# Substitutions in an antibody Fv against toxin RelG

The target is the bacterial toxin RelG: MAWTIRYEKKALSFLKKCDKKEARRIVDFLDQHVAPLEDVRVIGKPLKGQLSGLWRYRVGDYRILCELYDKELVVLVLAIGHRKSIYKG

The starting binder is an antibody Fv: VH: QVQLVQSGAEVKKPGSSVKVSCKASGYTFNDQRISWVRQAPGQGLEWMGRIIPLLDVENYAQKFQGRVTITADKSTSTAYMELSSLRSEDTAVYYCARDGNNERLRGALEYWGQGTTVTVSS VL: QSVLTQPPSASGTPGQRVTISCSGSSSNTGRSTVNWYQQLPGTAPKLLIYDSNKRYRGVPDRFSGSKSGTSASLAISGLQSEDEADYYCAAIDPQSIAGVFGGGIKLTVL

Folding the sequences together gives this model.
């Protein structure tokens, strides 16, 4: 029961501009460590406040903001950024 | 009281653009999503796209990709939908709606604006 | 282009139970939950049912939703004249995560 990783346009743009080694590290993390989980929440963190309903994963200094679609088995990546700047938009 | 108030009716010529506004009140604008839905005369509802204002992340229906631009001004709590290269088949009522987050309402459109009639005629 | 199919019309008499259907391809309605909207003539749509079977607040309990396989249903028991409206199902396309509406069904109360 594997989840599918989908990327919104903003997240794809980040990956294209990002260092290729770091971009591969992020993609591999999602594909190898998140997607195969029965419950993708176990290694994520729910966000609070204005981002309530979203989930976050960490890869090094990067943060990955996602929306989780349990019935569709989709992890939708909304945004990716460095930990210091991801919440600035 | 949650309200979405849209700009007034528009009459446009083919080939031009229209920009409809949707001003939100009664909730924290940044916390919620805004979707745009249209309805041609005598026809069904058609989802056009949505924006997550806090993240400035948009998703557009494939049919409108390249012609639609959805934006948000967080300082005025206003979302906008701009449709370019207008044709007569774009004549419709255009709605904005608050798109509840997936965890709470499974993306249901909880509150709707009053609609904006756009007429495209030569 | 719509991946959700509804019959174009349905009818009933006051007091009857009417069931309105919504069918999709296995790629989007096999897993996706369905939301239901009512649109009275000349008004914006309003939410009735979310997550396939949960009534939105203020919706009378004579409205109920269900889902089985690729098919979803909205049932209206104790049909009333004010239930005459168009009804739309909606779901999420799992590939694009875009919203999708069914074509709508006109319910006539005789």
């Amino acid at each position: 029961m594997a989840w599918t990783i989908r990327y919104e346009k903003k997240a794809l743009s980040f990956l294209k501009k990002c260092d290729k080694k770091e971009a591969r590290r992020i993609v591999d993390f999602l594909d190898q460590h998140v997607a195969p989980l029965e419950d993708v929440r176990v290694i994520g963190k729910p966000l609070k406040g204005q981002l309530s309903g979203l989930w976050r994963y960490r890869v090094g200094d990067y943060r990955i903001l996602c929306e989780l679609y349990d019935k569709e088995l989709v992890v939708l990546v909304l945004a990716i950024g460095h930990r210091k700047s991801i919440y600035k938009g | 009281q949650v309200q979405l108030v849209q700009s007034g009716a528009e009459v446009k010529k083919p080939g031009s653009s229209v920009k409809v506004s949707c001003k939100a009140s009664g909730y924290t604008f940044n916390d919620q999503r805004i979707s745009w839905v249209r309805q041609a005369p005598g026809q069904g509802l058609e989802w056009m796209g949505r924006i997550i204002p806090l993240l400035d992340v948009e998703n557009y229906a494939q049919k409108f990709q390249g012609r639609v631009t959805i934006t948000a001004d967080k300082s005025t709590s206003t979302a906008y939908m701009e449709l370019s290269s207008l044709r007569s088949e774009d004549t419709a009522v255009y709605y904005c709606a608050r798109d509840g987050n997936n965890e709470r309402l499974r993306g249901a459109l909880e509150y709707w604006g009053q609609g904006t009639t756009v007429t495209v005629s030569s | 282009q719509s991946v959700l199919t509804q019959p174009p019309s349905a009818s009933g008499t006051p007091g009857q139970r009417v069931t309105i259907s919504c069918s999709g391809s296995s790629s989007n309605t096999g897993r996706s939950t369905v939301n239901w909207y009512q649109q009275l003539p000349g008004t914006a749509p309003k939410l009735l049912i979310y997550d396939s079977n949960k009534r939105y607040r203020g919706v009378p309990d004579r409205f109920s939703g269900s889902k089985s396989g690729t098919s979803a249903s909205l049932a209206i028991s104790g049909l009333q004249s004010e239930d005459e409206a168009d009804y739309y199902c909606a779901a999420i396309d799992p590939q694009s995560i875009a919203g999708v509406f069914g074509g709508g069904i006109k319910l006539t109360v005789l």

The site combines a largely hydrophobic strand surface (Leu65, Tyr69, Val74, Leu76, Leu78), a loop from Gly49 to Leu54, and charged residues including Glu8, Arg41, Glu67, Lys71 and Glu72.

Binder residues are marked HC (heavy chain) or LC (light chain) and numbered sequentially along each chain; unmarked residues are the target's. The parent is the best design so far. All structures and outcomes are computed predictions, untested by experiment.

## HC R33A + E103I + R106F

Q: HC Arg33, HC Glu103 and HC Arg106 form salt bridges with Glu67, Arg41 and Glu72, respectively. How does this mutant compare with the parent?

A: It probably underperforms by a wide margin. The model cannot place it reliably, plausibly because so much charge pairing disappears at once.

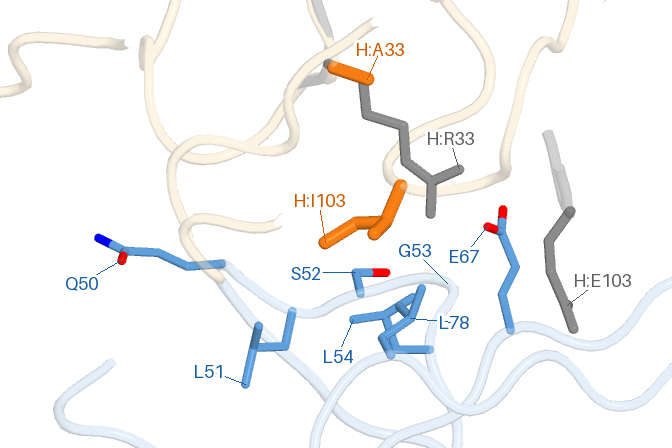
HC E103I + R33A overlaid on the parent's pose near Gly53 and Glu67, with old side chains gray, new ones orange and target residues blue. In every panel, a dashed line is a polar contact in that particular model; the description keeps to bonds found in a majority of the models.

## HC L55I + HC N102D + LC Q95N

Q: HC Leu55 touches Lys10, Leu51 and Leu78; HC Asn102 contacts Glu67, Leu68 and Tyr69; LC Gln95 hydrogen-bonds to Arg6. What do these substitutions do to affinity?

A: They lower predicted affinity. HC Ile55 and LC Asn95 stay engaged, but HC Asp102 loses its hold, perhaps repelled by Glu67.

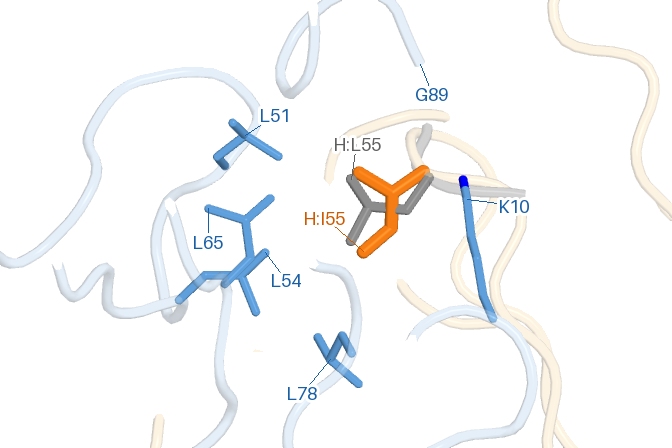
HC L55I among Lys10, Leu51, Leu65 and Leu78.

## HC R50Y + L54F + R106S

Q: HC Arg50 pairs with Glu8, HC Leu54 rests against Gln50 and Leu51, and HC Arg106 pairs with Glu72. Is this mutant affinity-enhancing, affinity-reducing or neutral?

A: Affinity-reducing, as modelled. HC Tyr50 hydrogen-bonds to Glu8 and HC Phe54 additionally reaches Gly89, but HC Ser106 disengages. The lost salt bridges likely outweigh the added packing.

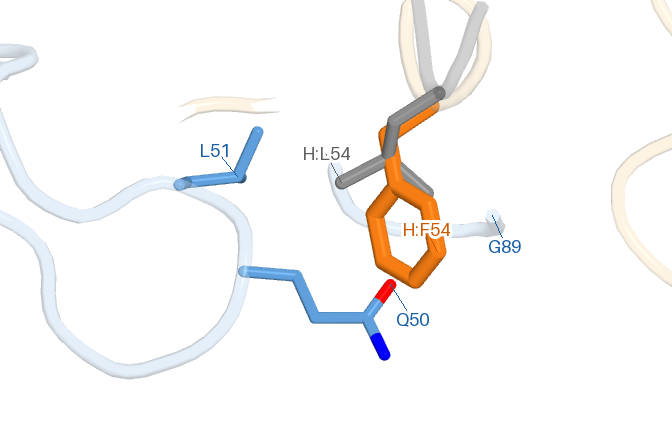
HC L54F beside Gln50, Leu51 and Gly89.

## HC E103I + HC R106P + LC I92L

Q: HC Glu103 contacts Arg41, Gly53 and Trp55, HC Arg106 pairs with Glu72, and LC Ile92 leans on Tyr69. How does the mutant fare?

A: It probably underperforms the parent. LC Leu92 keeps Tyr69, but HC Ile103 retains only Gly53 and HC Pro106 has no stable partner. Lost charge pairing or proline's backbone constraint could be responsible.

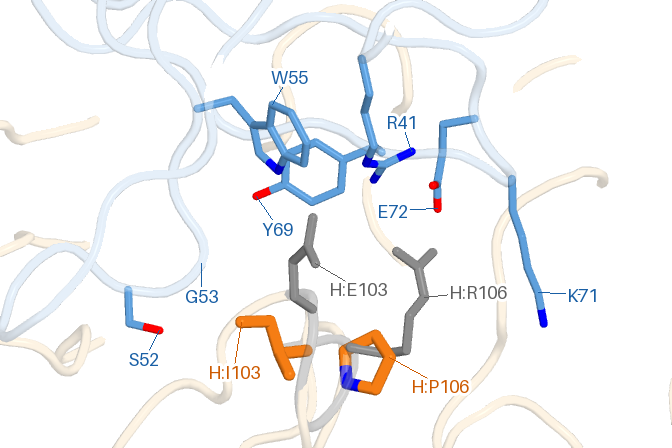
HC E103I + R106P with Arg41, Gly53, Trp55 and Glu72.

## HC L55I + HC N102L + LC Q95S

Q: HC Leu55 meets Lys10, Leu51 and Leu78, while HC Asn102 hydrogen-bonds to Glu67 and Leu68, and LC Gln95 to Arg6. What happens to affinity?

A: It is predicted to fall. No dependable pose emerges to explain why, although leucine at HC 102 cannot reproduce asparagine's side-chain hydrogen bond.

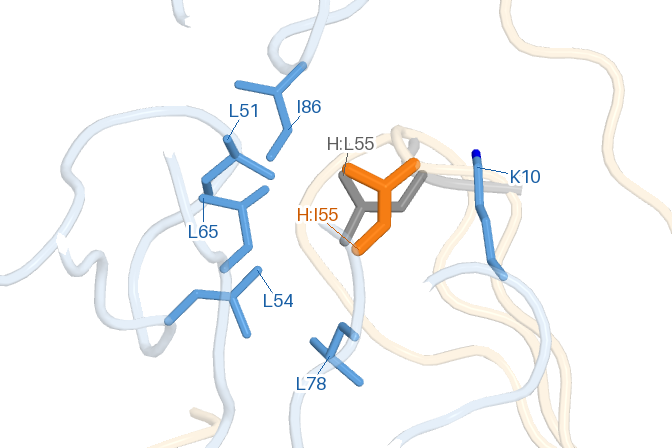
HC L55I near Lys10, Leu51, Leu54 and Leu78.

## HC D31S + E58T + E103I

Q: HC Asp31 touches Gln50, HC Glu58 grazes Glu8, and HC Glu103 pairs with Arg41. How would you classify this mutant's effect on affinity?

A: About neutral in the prediction, so the parent stays. HC Ser31 and HC Thr58 keep similar contacts, while HC Ile103 disengages. HC Arg106 takes over contacts with Glu67, Leu68 and Tyr69 from HC Asn102. The Arg41 salt bridge therefore seems dispensable here.

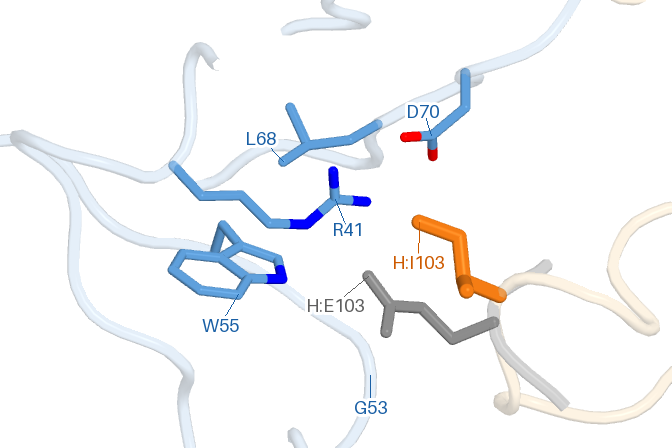
HC E103I with Arg41, Gly53 and Trp55.

## HC E103V + LC I92Y + LC P94E

Q: HC Glu103 pairs with Arg41, LC Ile92 touches Tyr69, and LC Pro94 lies against Glu72. How does this mutant measure up?

A: It probably falls far below the parent, and its pose is uncertain. Since losing HC Glu103 can be tolerated, suspicion falls on the bulky tyrosine or the new acid beside Glu72.

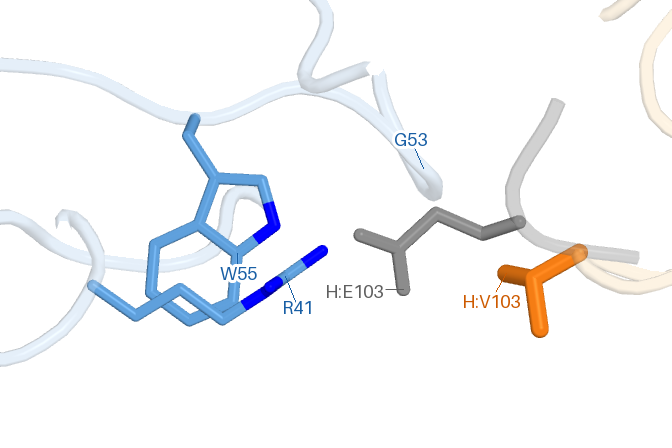
HC E103V overlaid on the parent's pose near Arg41, Gly53 and Trp55.

## HC D31N + L54S + N59L

Q: HC Asp31 touches Gln50, HC Leu54 touches Gln50 and Leu51, and HC Asn59 meets Glu8. What do these substitutions do to affinity?

A: They raise predicted affinity, and this mutant becomes the parent. HC Asn31 and HC Ser54 both hydrogen-bond to the Gln50 backbone, and HC Asn30 also engages Gln50, while HC Leu59 only brushes Glu8. Small polar side chains appear to suit this loop's available backbone, though no substitution is tested alone.

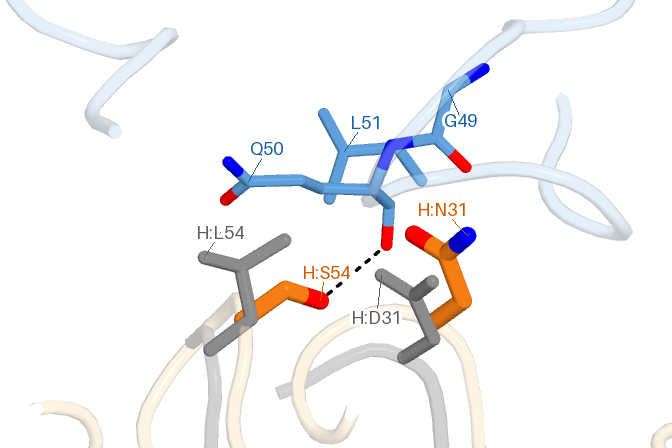
HC D31N + L54S beside Gly49, Gln50 and Leu51.

## HC L55I + HC G107H + LC T33A

Q: HC Leu55 now contacts Lys10, Leu51, Leu54, Leu65 and Leu78, HC Gly107 has no stable partner, and LC Thr33 touches Lys71. Is the mutant affinity-enhancing, affinity-reducing or neutral?

A: Affinity-enhancing, as computed, and all three substitutions carry forward. HC Ile55 keeps Lys10, Leu54 and Leu78, HC His107 skims Tyr69, and LC Ala33 keeps Lys71. HC Arg106 gains a salt bridge to Glu67 and a hydrogen bond to the Leu68 backbone as HC Asn102 withdraws. This rearrangement may underlie the gain.

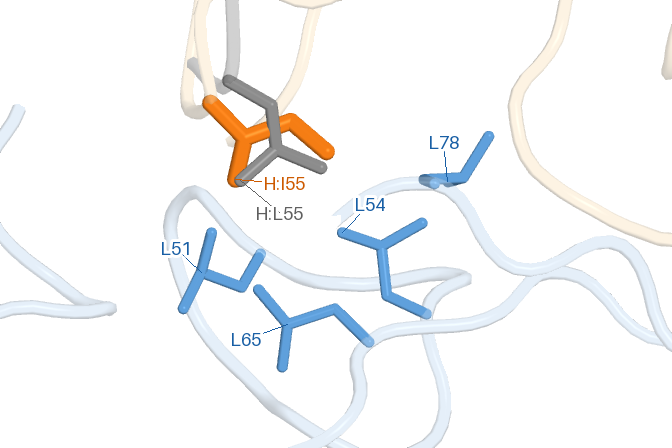
HC L55I among Leu51, Leu54, Leu65 and Leu78.

## LC N28F + S52N + P94T

Q: LC Asn28 and LC Ser52 make no lasting target contact, while LC Pro94 touches Glu72. How does this mutant compare with the new parent?

A: It probably does far worse. LC Thr94 still touches Glu72, LC Asn52 grazes Lys71, and LC Phe28 finds no partner. HC Arg106 loses its Glu67 salt bridge. Altered loop shape is possible, but the local contacts do not explain so large a drop.

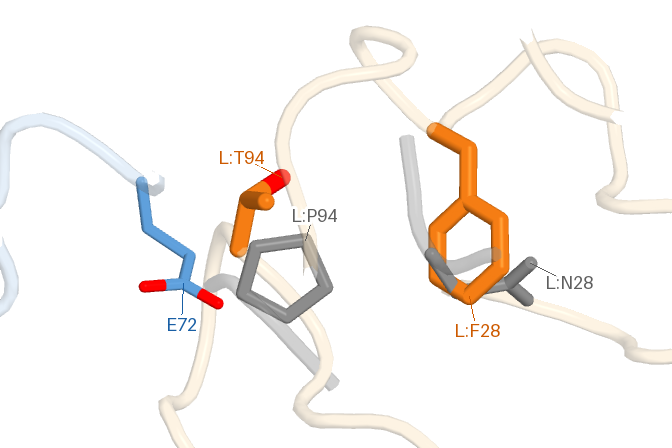
LC P94T + N28F with Glu72.

## HC N30S + HC I55D + LC R31K

Q: HC Asn30 touches Gln50, HC Ile55 nestles against Leu54 and Leu78, and LC Arg31 meets Glu72. What happens to affinity?

A: It is expected to drop sharply, and no trustworthy pose results. The likeliest cause is aspartate at HC 55, because burying a charge among leucines is costly.

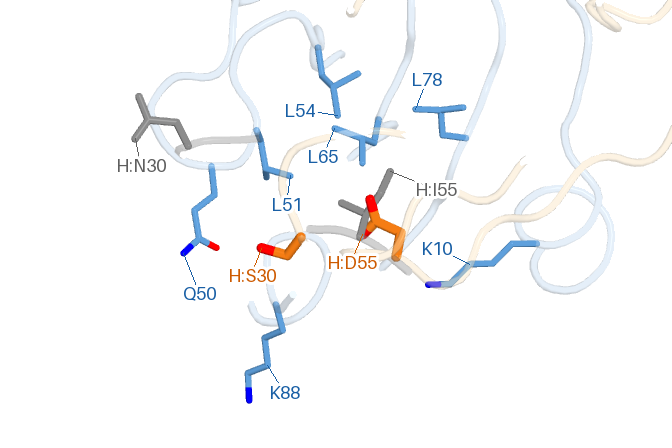
HC I55D + N30S with Gln50, Leu54 and Leu78.

## HC N31S + HC V57N + LC I92V

Q: HC Asn31 touches Gln50, HC Val57 touches Leu78, and LC Ile92 spans Tyr69 and Glu72. Which affinity class fits this mutant?

A: Strongly affinity-reducing, by prediction. HC Ser31 keeps Gln50 and HC Asn57 hydrogen-bonds to the Leu78 backbone, but LC Val92 loses Tyr69 and HC Ile55 loses its backbone bond to Lys10. The new bond seemingly cannot repay those losses.

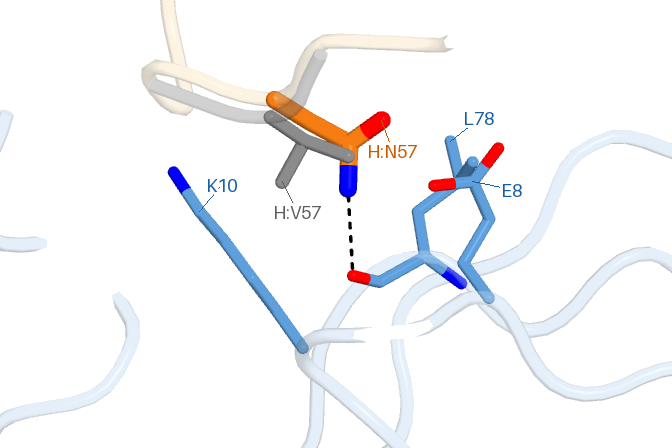
HC V57N near Glu8, Lys10 and Leu78.

## HC N31S + HC E58D + LC S32D

Q: HC Asn31 touches Gln50, HC Glu58 brushes Glu8, and LC Ser32 hydrogen-bonds to Glu72. How does the mutant fare?

A: It probably underperforms the parent. The two HC positions keep similar contacts, but LC Asp32 replaces a hydrogen bond with a negative charge next to Glu72, suggesting repulsion.

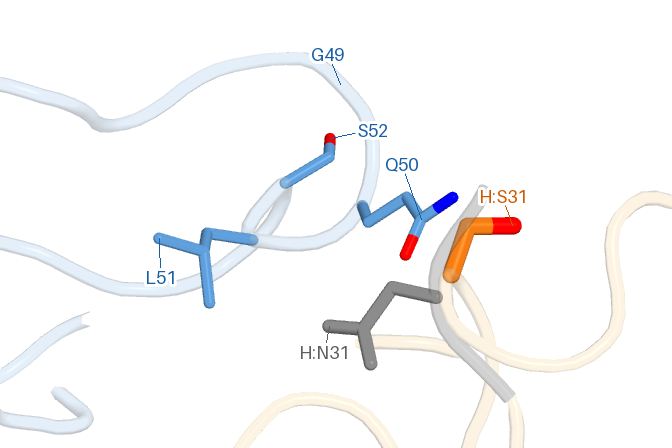
HC N31S beside Gly49, Gln50, Leu51 and Ser52.

## HC N31Q + HC E103N + LC R31Q

Q: HC Asn31 touches Gln50, HC Glu103 pairs with Arg41 while lying near Asp70, and LC Arg31 meets Glu72. What do these substitutions do to affinity?

A: They lower modelled affinity. HC Gln31 shifts to Gly49, while HC Asn103 and LC Gln31 make only glancing contacts. HC Arg106 trades Glu67 for Glu72. Weaker charge complementarity may contribute.

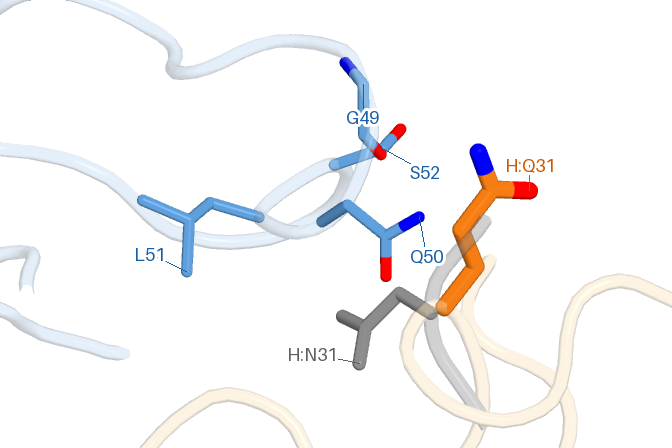
HC N31Q beside Gly49 and Gln50.

## HC N30D + L59W + R106T

Q: HC Asn30 touches Gln50, HC Leu59 grazes Glu8, and HC Arg106 engages Glu67, Leu68 and Tyr69. Is this mutant affinity-enhancing, affinity-reducing or neutral?

A: It is predicted to be strongly affinity-reducing. HC Asp30 keeps Gln50 and HC Trp59 rests on Glu8, but HC Thr106 disengages and HC Glu103 loses Arg41. Threonine probably lacks the reach and charge to replace arginine.

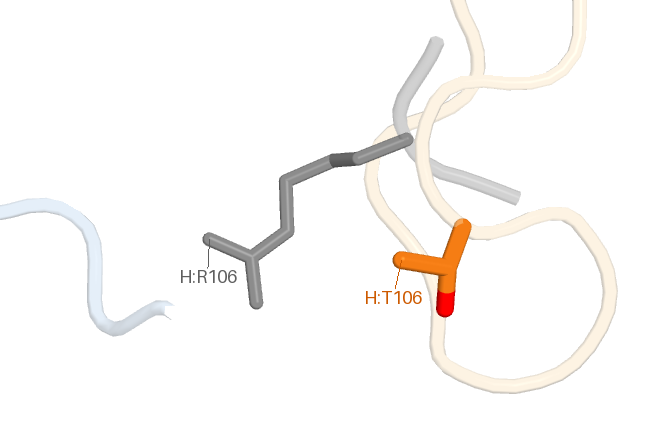
HC R106T with the parent overlaid on the new pose and no target residue near enough to draw.

## The resulting design

The best design carries HC D31N + L54S + L55I + N59L + G107H and LC T33A. It is predicted to be far better than the start, with a confidently modelled interface.

Its sequence: VH: QVQLVQSGAEVKKPGSSVKVSCKASGYTFNNQRISWVRQAPGQGLEWMGRIIPSIDVELYAQKFQGRVTITADKSTSTAYMELSSLRSEDTAVYYCARDGNNERLRHALEYWGQGTTVTVSS VL: QSVLTQPPSASGTPGQRVTISCSGSSSNTGRSAVNWYQQLPGTAPKLLIYDSNKRYRGVPDRFSGSKSGTSASLAISGLQSEDEADYYCAAIDPQSIAGVFGGGIKLTVL

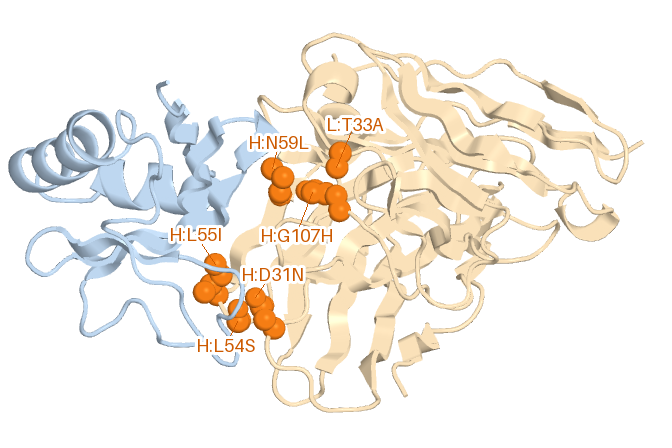
The final complex, with the target pale blue, the binder pale orange and side chains that differ from the start as orange spheres.

## What RelG wants from a binder

The predictions favor small polar side chains at HC 30, 31 and 54 against Gln50. They favor aliphatic ones at HC 52, 55 and 57 around Leu78, and isoleucines at LC 92 and 97 against Tyr69.

The acidic residues appear to want arginines: HC Arg33 and HC Arg106 for Glu67, and HC Arg50 for Glu8. Every mutant replacing HC Arg106 fares worse, whereas HC Glu103 seems more negotiable. Around Glu72, the predictions favor keeping LC Arg31, LC Ser32 and LC Pro94.

They disfavor acids facing Glu67 or Glu72, charge within the leucine patch, and removal of the paired arginines. Because the substitutions come in groups, each single-position preference remains an inference.